# Mutations in a minibinder against bacterial arsenate reductase

The starting design was a 69-residue minibinder that laid two helices against a surface of loops and short helical stretches on bacterial arsenate reductase. All structures and outcomes described here were computed rather than measured, and real binding may differ.

Target sequence: MSGQVTIYHNPRCGKSRDTLKLIEDKGISPAIVEYLKEPPSAAELTRILGLLGKRPAEILRKKEAAEAGIDPAGLDDDALIRAMVANPIVIERPIVVTDTKAALGRPPESVLAIL

Starting design: SPEAAYLRRKIARLEQGIADAARMMQDILARGGRSRRDMRSFRALRNVKGVIERNLHAAKVELARVLAQ

Predicted structure:
């Protein structure tokens, strides 16, 4: 296989399940990371954000962050990333990552461009 | 047990998150940061630390429950 495909997956999320199905329908067996149980490290999330071309606030689930008292305007990117990996419910999902690319599966079909 | 191992890793991660937030708060204090931006950052970090502390407490309770089985 040329490179590893990883999905940061929440099985209780419909878009996450749909995205996983699209990956599997292409004959790919991705590494499935249930990030609520095993969150990425701060370094790993930083790398993923670089591949996405996004700032951490752009993948923050705003409602869940507000409920948790996480104020993104008060945190620089490093501090926000660290808060997100320590409280992973606030991370938008699913995220699909290859060796060189990443895509947010919202809509799920967006990930097809990087497979 | 796999459950206990998972909870121990989660606890360690949460403890590191608390330490990181506290260090960032101390960095603001050490540089005499009293601007509106500094006060907002300090409060945001304090709130983050509080969230992690509550999650840490819950994880420790669950670990104790698992170990008692």
């Amino acid at each position: 296989m040329s490179g590893q495909v990883t999905i940061y997956h929440n099985p209780r999320c419909g878009k996450s399940r749909d995205t996983l199905k699209l990956i599997e329908d292409k004959g790919i067996s991705p590494a499935i990371v249930e990030y609520l149980k095993e969150p990425p490290s701060a370094a790993e999330l930083t790398r993923i954000l670089g591949l996405l071309g996004k700032r951490p606030a752009e993948i923050l689930r705003k409602k869940e962050a507000a409920e948790a008292g996480i104020d993104p305007a008060g945190l620089d990117d490093d501090a926000l990333i660290r808060a997100m990996v320590a409280n992973p419910i606030v991370i938008e999902r699913p995220i699909v990552v290859t060796d060189t690319k990443a895509a947010l599966g919202r809509p799920p079909e967006s990930v097809l461009a990087i497979l | 047990s796999p459950e206990a191992a998972y909870l121990r890793r989660k606890i360690a991660r949460l403890e590191q998150g608390i330490a990181d937030a506290a260090r960032m708060m101390q960095d603001i204090l050490a540089r005499g940061g009293r601007s509106r931006r500094d006060m907002r950052s300090f409060r945001a970090l304090r709130n983050v630390k509080g969230v992690i502390e509550r999650n840490l407490h819950a994880a420790k309770v669950e670990l104790a429950r698992v170990l008692a089985q």

Helix 1 of the binder ran from the target's Lys37–Pro39 loop to the helix bearing Ala79 and Arg82, forming salt bridges with the target's Glu38 and Arg82. Helix 2 lay along the target's surface from Ala68 to Ala86. It began with polar contacts to the target's Asp71 and Gly74, and continued with a row of nonpolar side chains against Leu75 and nearby alanines.

Each mutant was made from, and compared with, the best design up to that point, called the incumbent. All mutations were in the binder.

## 1. R13L

The R13L mutant ranked worse than the starting design. Arg13, on binder helix 1, had packed against the target's Pro39, close to the acidic Glu38. The mutant could not be placed reliably on the target, so the contacts of leucine were unknown. Although leucine can pack against a proline ring, it is shorter than arginine and has no charge or side-chain hydrogen-bond donors, any of which may have mattered beside this polar loop.

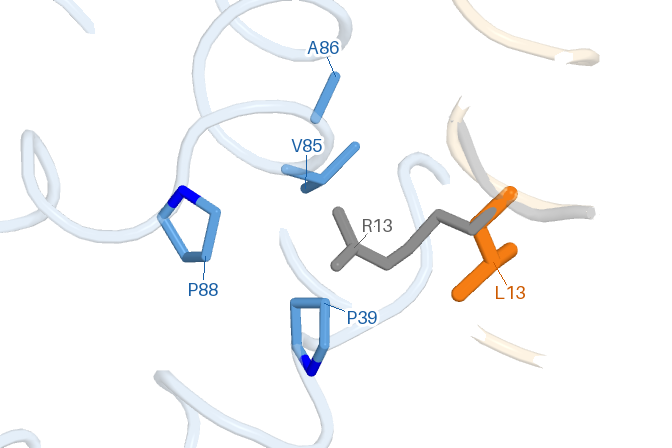
R13L overlaid on the earlier pose near target Pro39, Val85, Ala86 and Pro88, with the old side chain in gray, the new one in orange and target residues in blue. Here and below, any dashes link polar atoms that lie close in one sampled model; some don't hold up in repeat predictions, and the text doesn't count them.

## 2. D20T

Replacing Asp20 with threonine also gave a worse rank. This helix 1 aspartate had both packed against the target's Arg82 and formed a salt bridge with it. The mutant's position on the target was uncertain. Threonine is similar in size but neutral, so loss of the charge pair was the most likely explanation, although its branched side chain is also less than ideal in a helix.

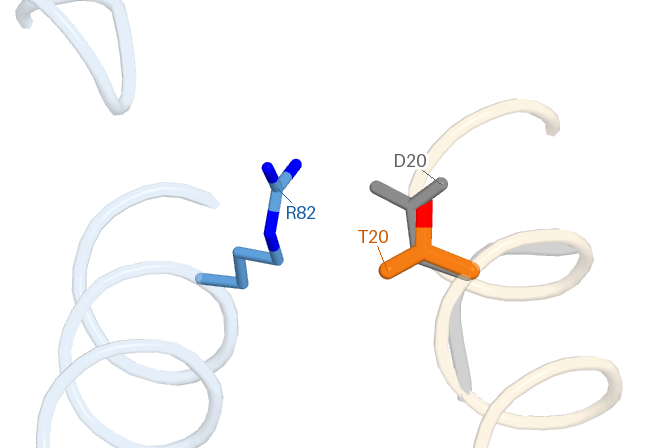
D20T superimposed on the earlier pose, beside target Arg82.

## 3. S41Y

S41Y ranked worse than the incumbent. On binder helix 2, Ser41 had made a hydrogen bond to the backbone of the target's Gly74, and no dependable arrangement emerged with tyrosine in its place. Tyrosine retains a hydroxyl but carries it at the far end of a rigid ring. It probably could neither reproduce the short-range bond nor fit where the helix came so close to the target's main chain.

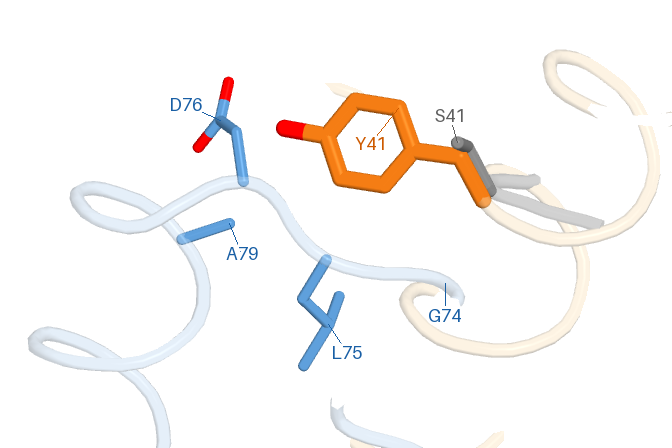
S41Y laid onto the earlier pose, with target Gly74, Leu75, Asp76 and Ala79.

## 4. R13A

Alanine at binder position 13 ranked worse as well. The mutation removed most of the side chain that had rested on the target's Pro39, and the predicted complex was too uncertain to interpret. Since both a small and a larger nonpolar residue had lowered the rank, the position appeared to depend on arginine's reach, its polar tip or both.

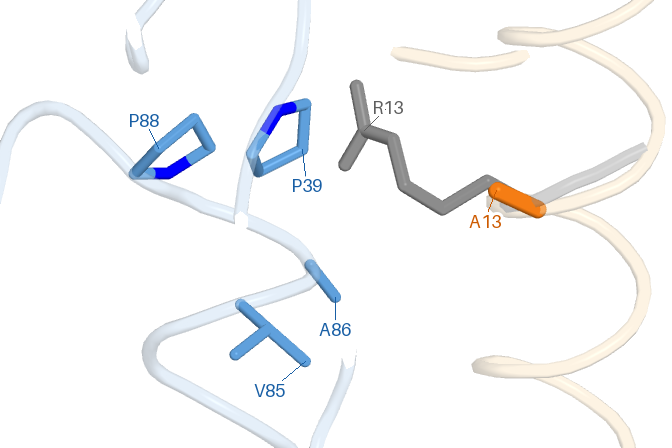
R13A shown in the earlier pose, near target Pro39, Val85, Ala86 and Pro88.

## 5. M24W

The rank was worse with M24W. Met24 of binder helix 1 had packed on the target's Ala79, and the mutant lacked a well-defined placement. Methionine is slender and flexible enough to adapt to a helix surface. The broad, rigid ring of tryptophan may have been too large for this space, though no clash could be established.

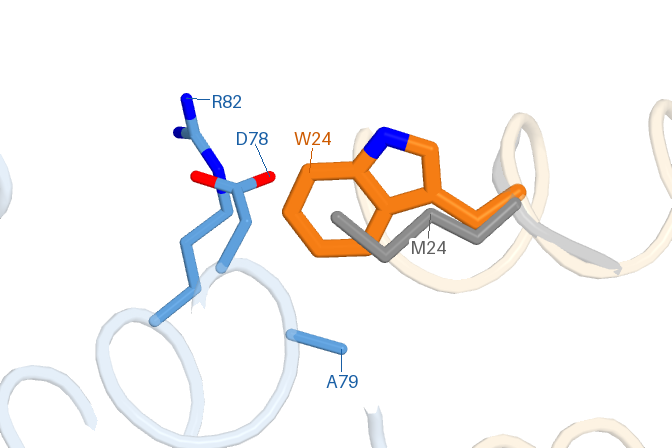
M24W overlaid on the earlier pose, with target Asp78, Ala79 and Arg82.

## 6. R40L

R40L produced a mutant that ranked worse. Arg40, on binder helix 2, had formed a salt bridge with the target's Asp71 while lying against Ala73 and Gly74. Where leucine would sit could not be determined. It might have supplied some of the same packing, but it could not pair with the aspartate, which suggested that the positive charge was important.

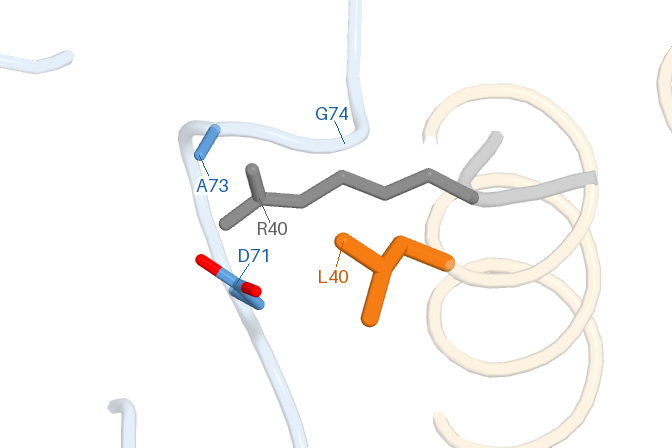
R40L with target Asp71, Ala73 and Gly74.

## 7. A44K

The A44K mutant ranked worse. Ala44 of binder helix 2 had packed against the target's Gly74 and Leu75, a close approach that a methyl group readily allows. Lysine could in principle have paired with the target's nearby Asp71, but the prediction gave no trustworthy complex. Its long side chain probably needed more room than the site offered.

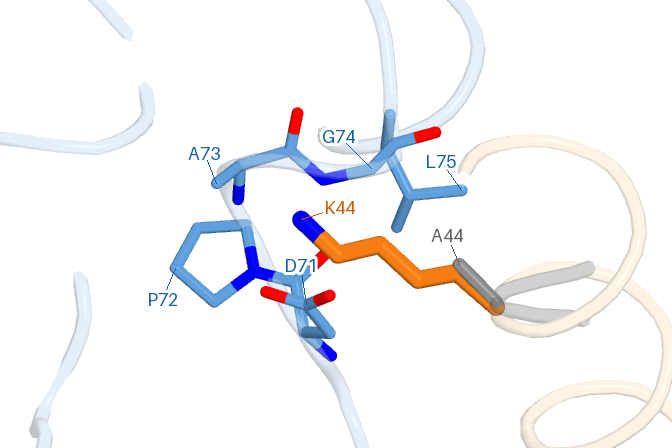
A44K superimposed on the earlier pose, beside the target segment from Asp71 to Leu75.

## 8. A44E

Glutamate at the same position likewise ranked worse. It replaced the methyl group that had touched the target's Gly74 and Leu75, and again left the binder's placement unresolved. Repulsion from the target's Asp71 may have contributed. However, residues of both charges had now lowered the rank, making excess length or the burial of a charge the simpler inference. The starting design remained the incumbent.

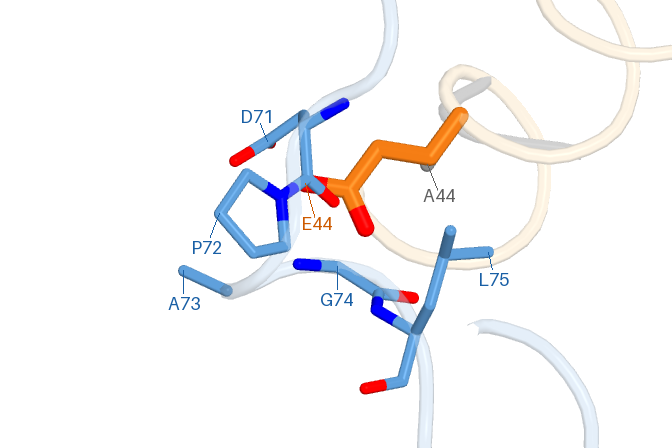
A44E laid onto the earlier pose, beside target residues Asp71 to Leu75.

## 9. R54Q

R54Q ranked far better and became the incumbent. Arg54, on binder helix 2, had only grazed the target's Ala68, and Gln54 made no persistent contact with the target. Elsewhere, the binder's Arg13 gained a hydrogen bond to the backbone of the target's Lys37.

The contacts at position 54 did not explain so large a gain. Removing a long, charged side chain from the edge of the interface may have let the binder settle differently, which would be consistent with the new bond on the other helix.

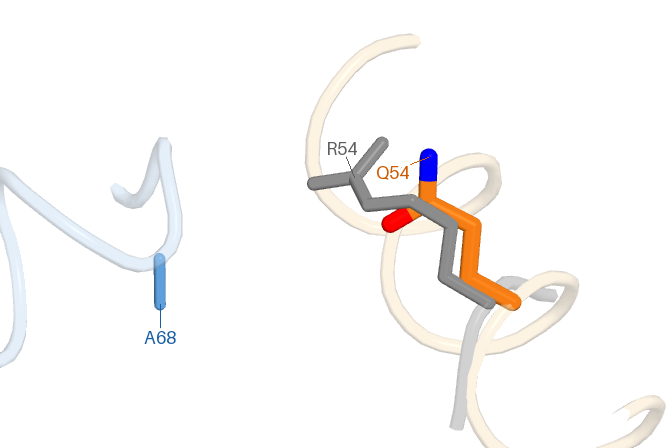
R54Q near target Ala68.

## 10. N47R

Added to the R54Q design, N47R ranked far worse. Asn47 of binder helix 2 had made only marginal contact with the target's Gly69, and the arginine mutant could not be positioned with confidence. The target's nearby Asp71 offered a possible charge partner, but no benefit was apparent. A compact side chain seemed better suited to this loop, although the faint original contact did little to explain the size of the drop.

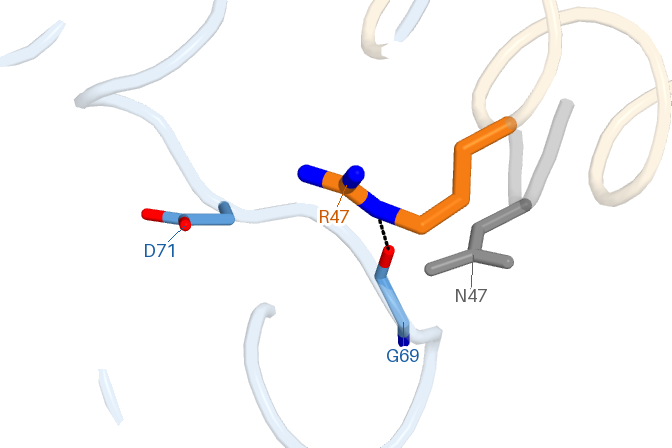
N47R with target Gly69 and Asp71.

## 11. Y6R

Y6R also left the design ranked far worse. Tyr6, near the start of binder helix 1, had packed against the target's Lys37, and the mutant's contacts could not be assigned. An aromatic ring offers a flat surface for the hydrocarbon part of a lysine. Arginine removed that ring and introduced a like charge, and either change could have outweighed any attraction to the target's Glu38.

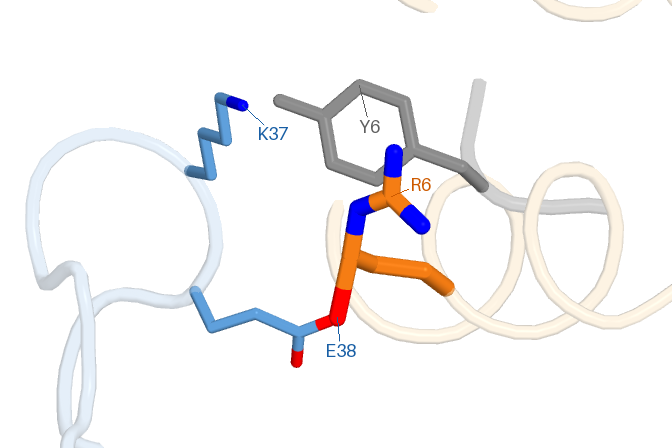
Y6R beside target Lys37 and Glu38.

## 12. A19S

The rank was essentially unchanged by A19S. Neither the original alanine nor the serine, on binder helix 1, made lasting contact with the target. A small polar substitution outside the interface thus appeared to be tolerated, but it offered no clear advantage and was not carried forward.

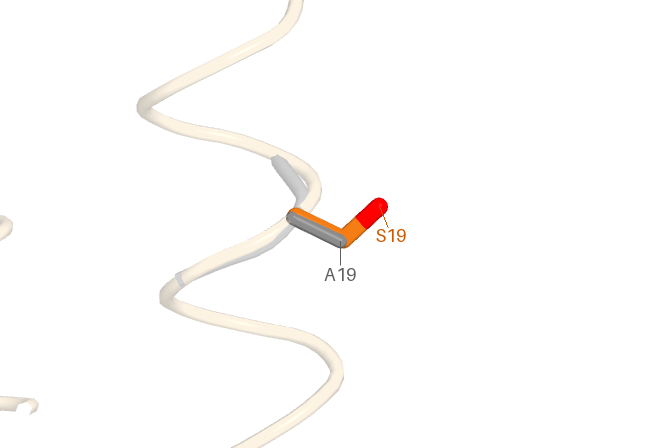
A19S, with no target residue near enough to be drawn.

## 13. V48A

Shortening Val48 to alanine gave a far worse rank. In the incumbent, this helix 2 valine had packed on the target's Ala83, near Ile70 and Leu75. No reliable complex was obtained for the mutant. Alanine favors helices, so the likelier cause was a loss of nonpolar packing, with the smaller side chain falling short of the target's surface.

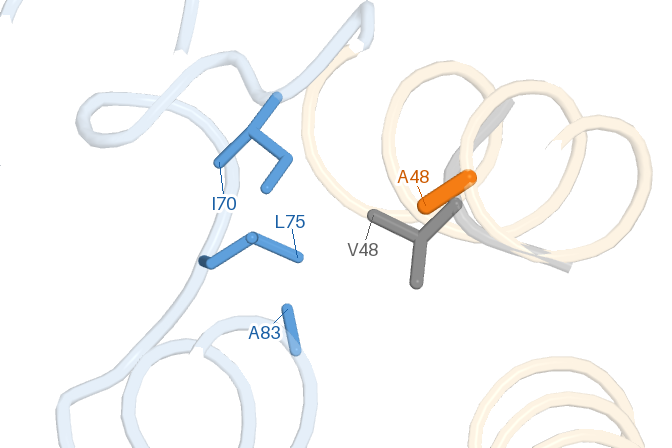
V48A overlaid on the earlier pose, with target Ile70, Leu75 and Ala83.

## 14. A44S

A44S ranked far better, making R54Q/A44S the incumbent. Whereas the binder's Ala44 had packed on the target's Gly74 and Leu75, Ser44 kept the Leu75 contact and formed a hydrogen bond to the backbone of Asp71. Farther along helix 2, the binder's Asn47 and Val48 now packed against the target's Gly69.

Serine apparently suited the site because it added a hydroxyl with little extra bulk, and the new bond may have drawn the helix closer to the loop. This agreed with the worse ranks of lysine and glutamate, although those had been tested before R54Q was present.

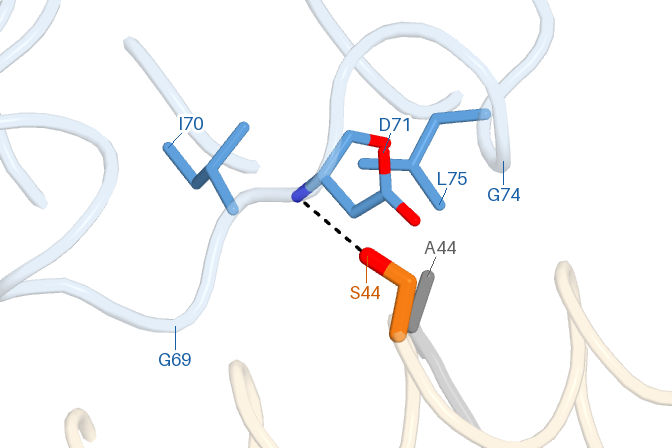
A44S with target Gly69, Ile70, Asp71, Gly74 and Leu75.

## 15. N47G

Against the new incumbent, N47G ranked far worse. The binder's Asn47 had been packing on the target's Gly69, and with glycine the placement became uncertain. Glycine has no side chain to make that contact and tends to destabilize helices, so either effect could have been responsible. Together with N47R, the outcome suggested a need for a side chain of moderate size.

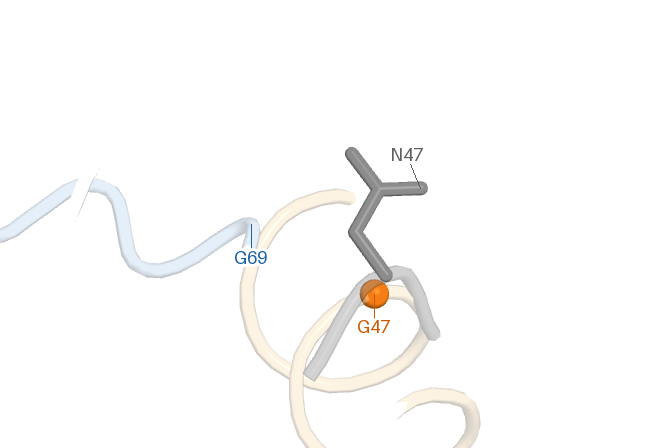
N47G beside target Gly69.

## 16. R40M

The R40M mutant ranked far worse and was not retained. In the incumbent, the binder's Arg40 had paired with the target's Asp71 and packed on Gly74. Met40 packed on both Ala73 and Gly74, but the salt bridge was gone. The binder's Met24 also gained contact with the target's Arg82. The added packing apparently did not compensate for the lost charge pair, supporting the inference drawn from R40L.

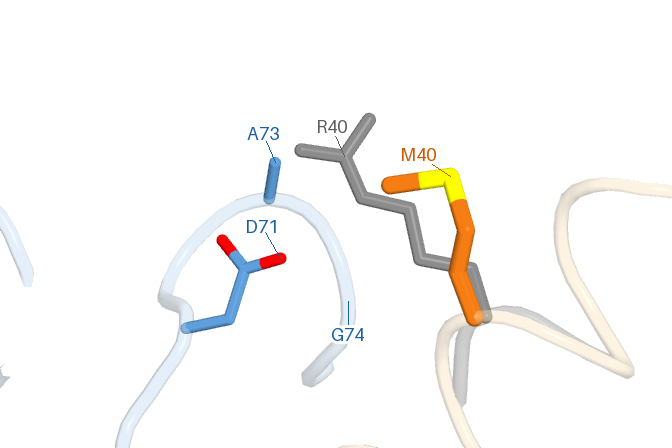
R40M with target Asp71, Ala73 and Gly74.

## The best design and the target's preferences

The best design carried R54Q/A44S. It ranked far better than the starting design, and its interface was predicted with confidence.

Final design: SPEAAYLRRKIARLEQGIADAARMMQDILARGGRSRRDMRSFRSLRNVKGVIEQNLHAAKVELARVLAQ

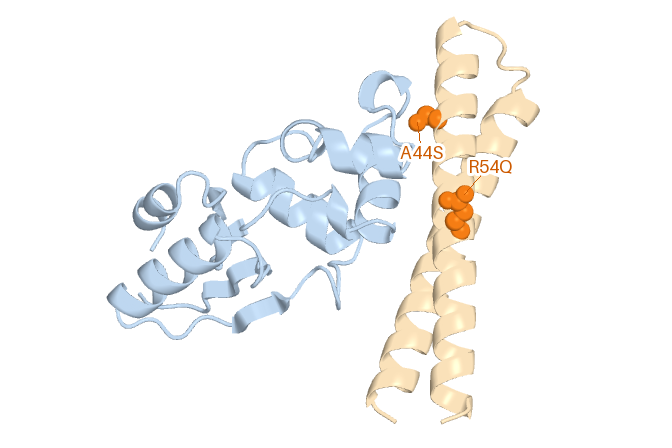
The final complex, with the target in pale blue, the binder in pale orange and the side chains that differ from the start as orange spheres.

On binder helix 1, the predictions favored aromatic Tyr6 against the target's Lys37, acidic Asp20 against Arg82, and flexible Met24 against Ala79. They also favored the long, basic Arg13, which in the final complex packed on the target's Pro39, bonded to the Lys37 backbone and joined the binder's Arg9 in pairing with Glu38. The binder's Arg23 lay near the like charge of the target's Arg82, but the effect of this was not tested.

On helix 2, the predictions favored a positive charge at position 40 for the target's Asp71, and small hydroxyl side chains at 41 and 44 for the backbone of Gly74 and Asp71. Asparagine suited position 47 beside the target's Gly69, and valine at 48 provided nonpolar bulk against Gly69, Ile70 and Ala83. The binder's Leu45, Val51 and Ile52 packed on the target's Leu75, Ala68 and Ala86, respectively, and its Asn55 hydrogen-bonded to Asn87, though none of these was varied. At the edge, neutral glutamine was preferred to arginine at position 54.

The changes to avoid, according to these predictions, were removing the charges at binder positions 13, 20 and 40, replacing the ring at 6 with a positive charge, introducing large side chains at 24, 41, 44 or 47, and cutting back those at 47 or 48. Overall, the predictions favored a binder that paired with the target's exposed charges and met its loop backbone with short polar side chains.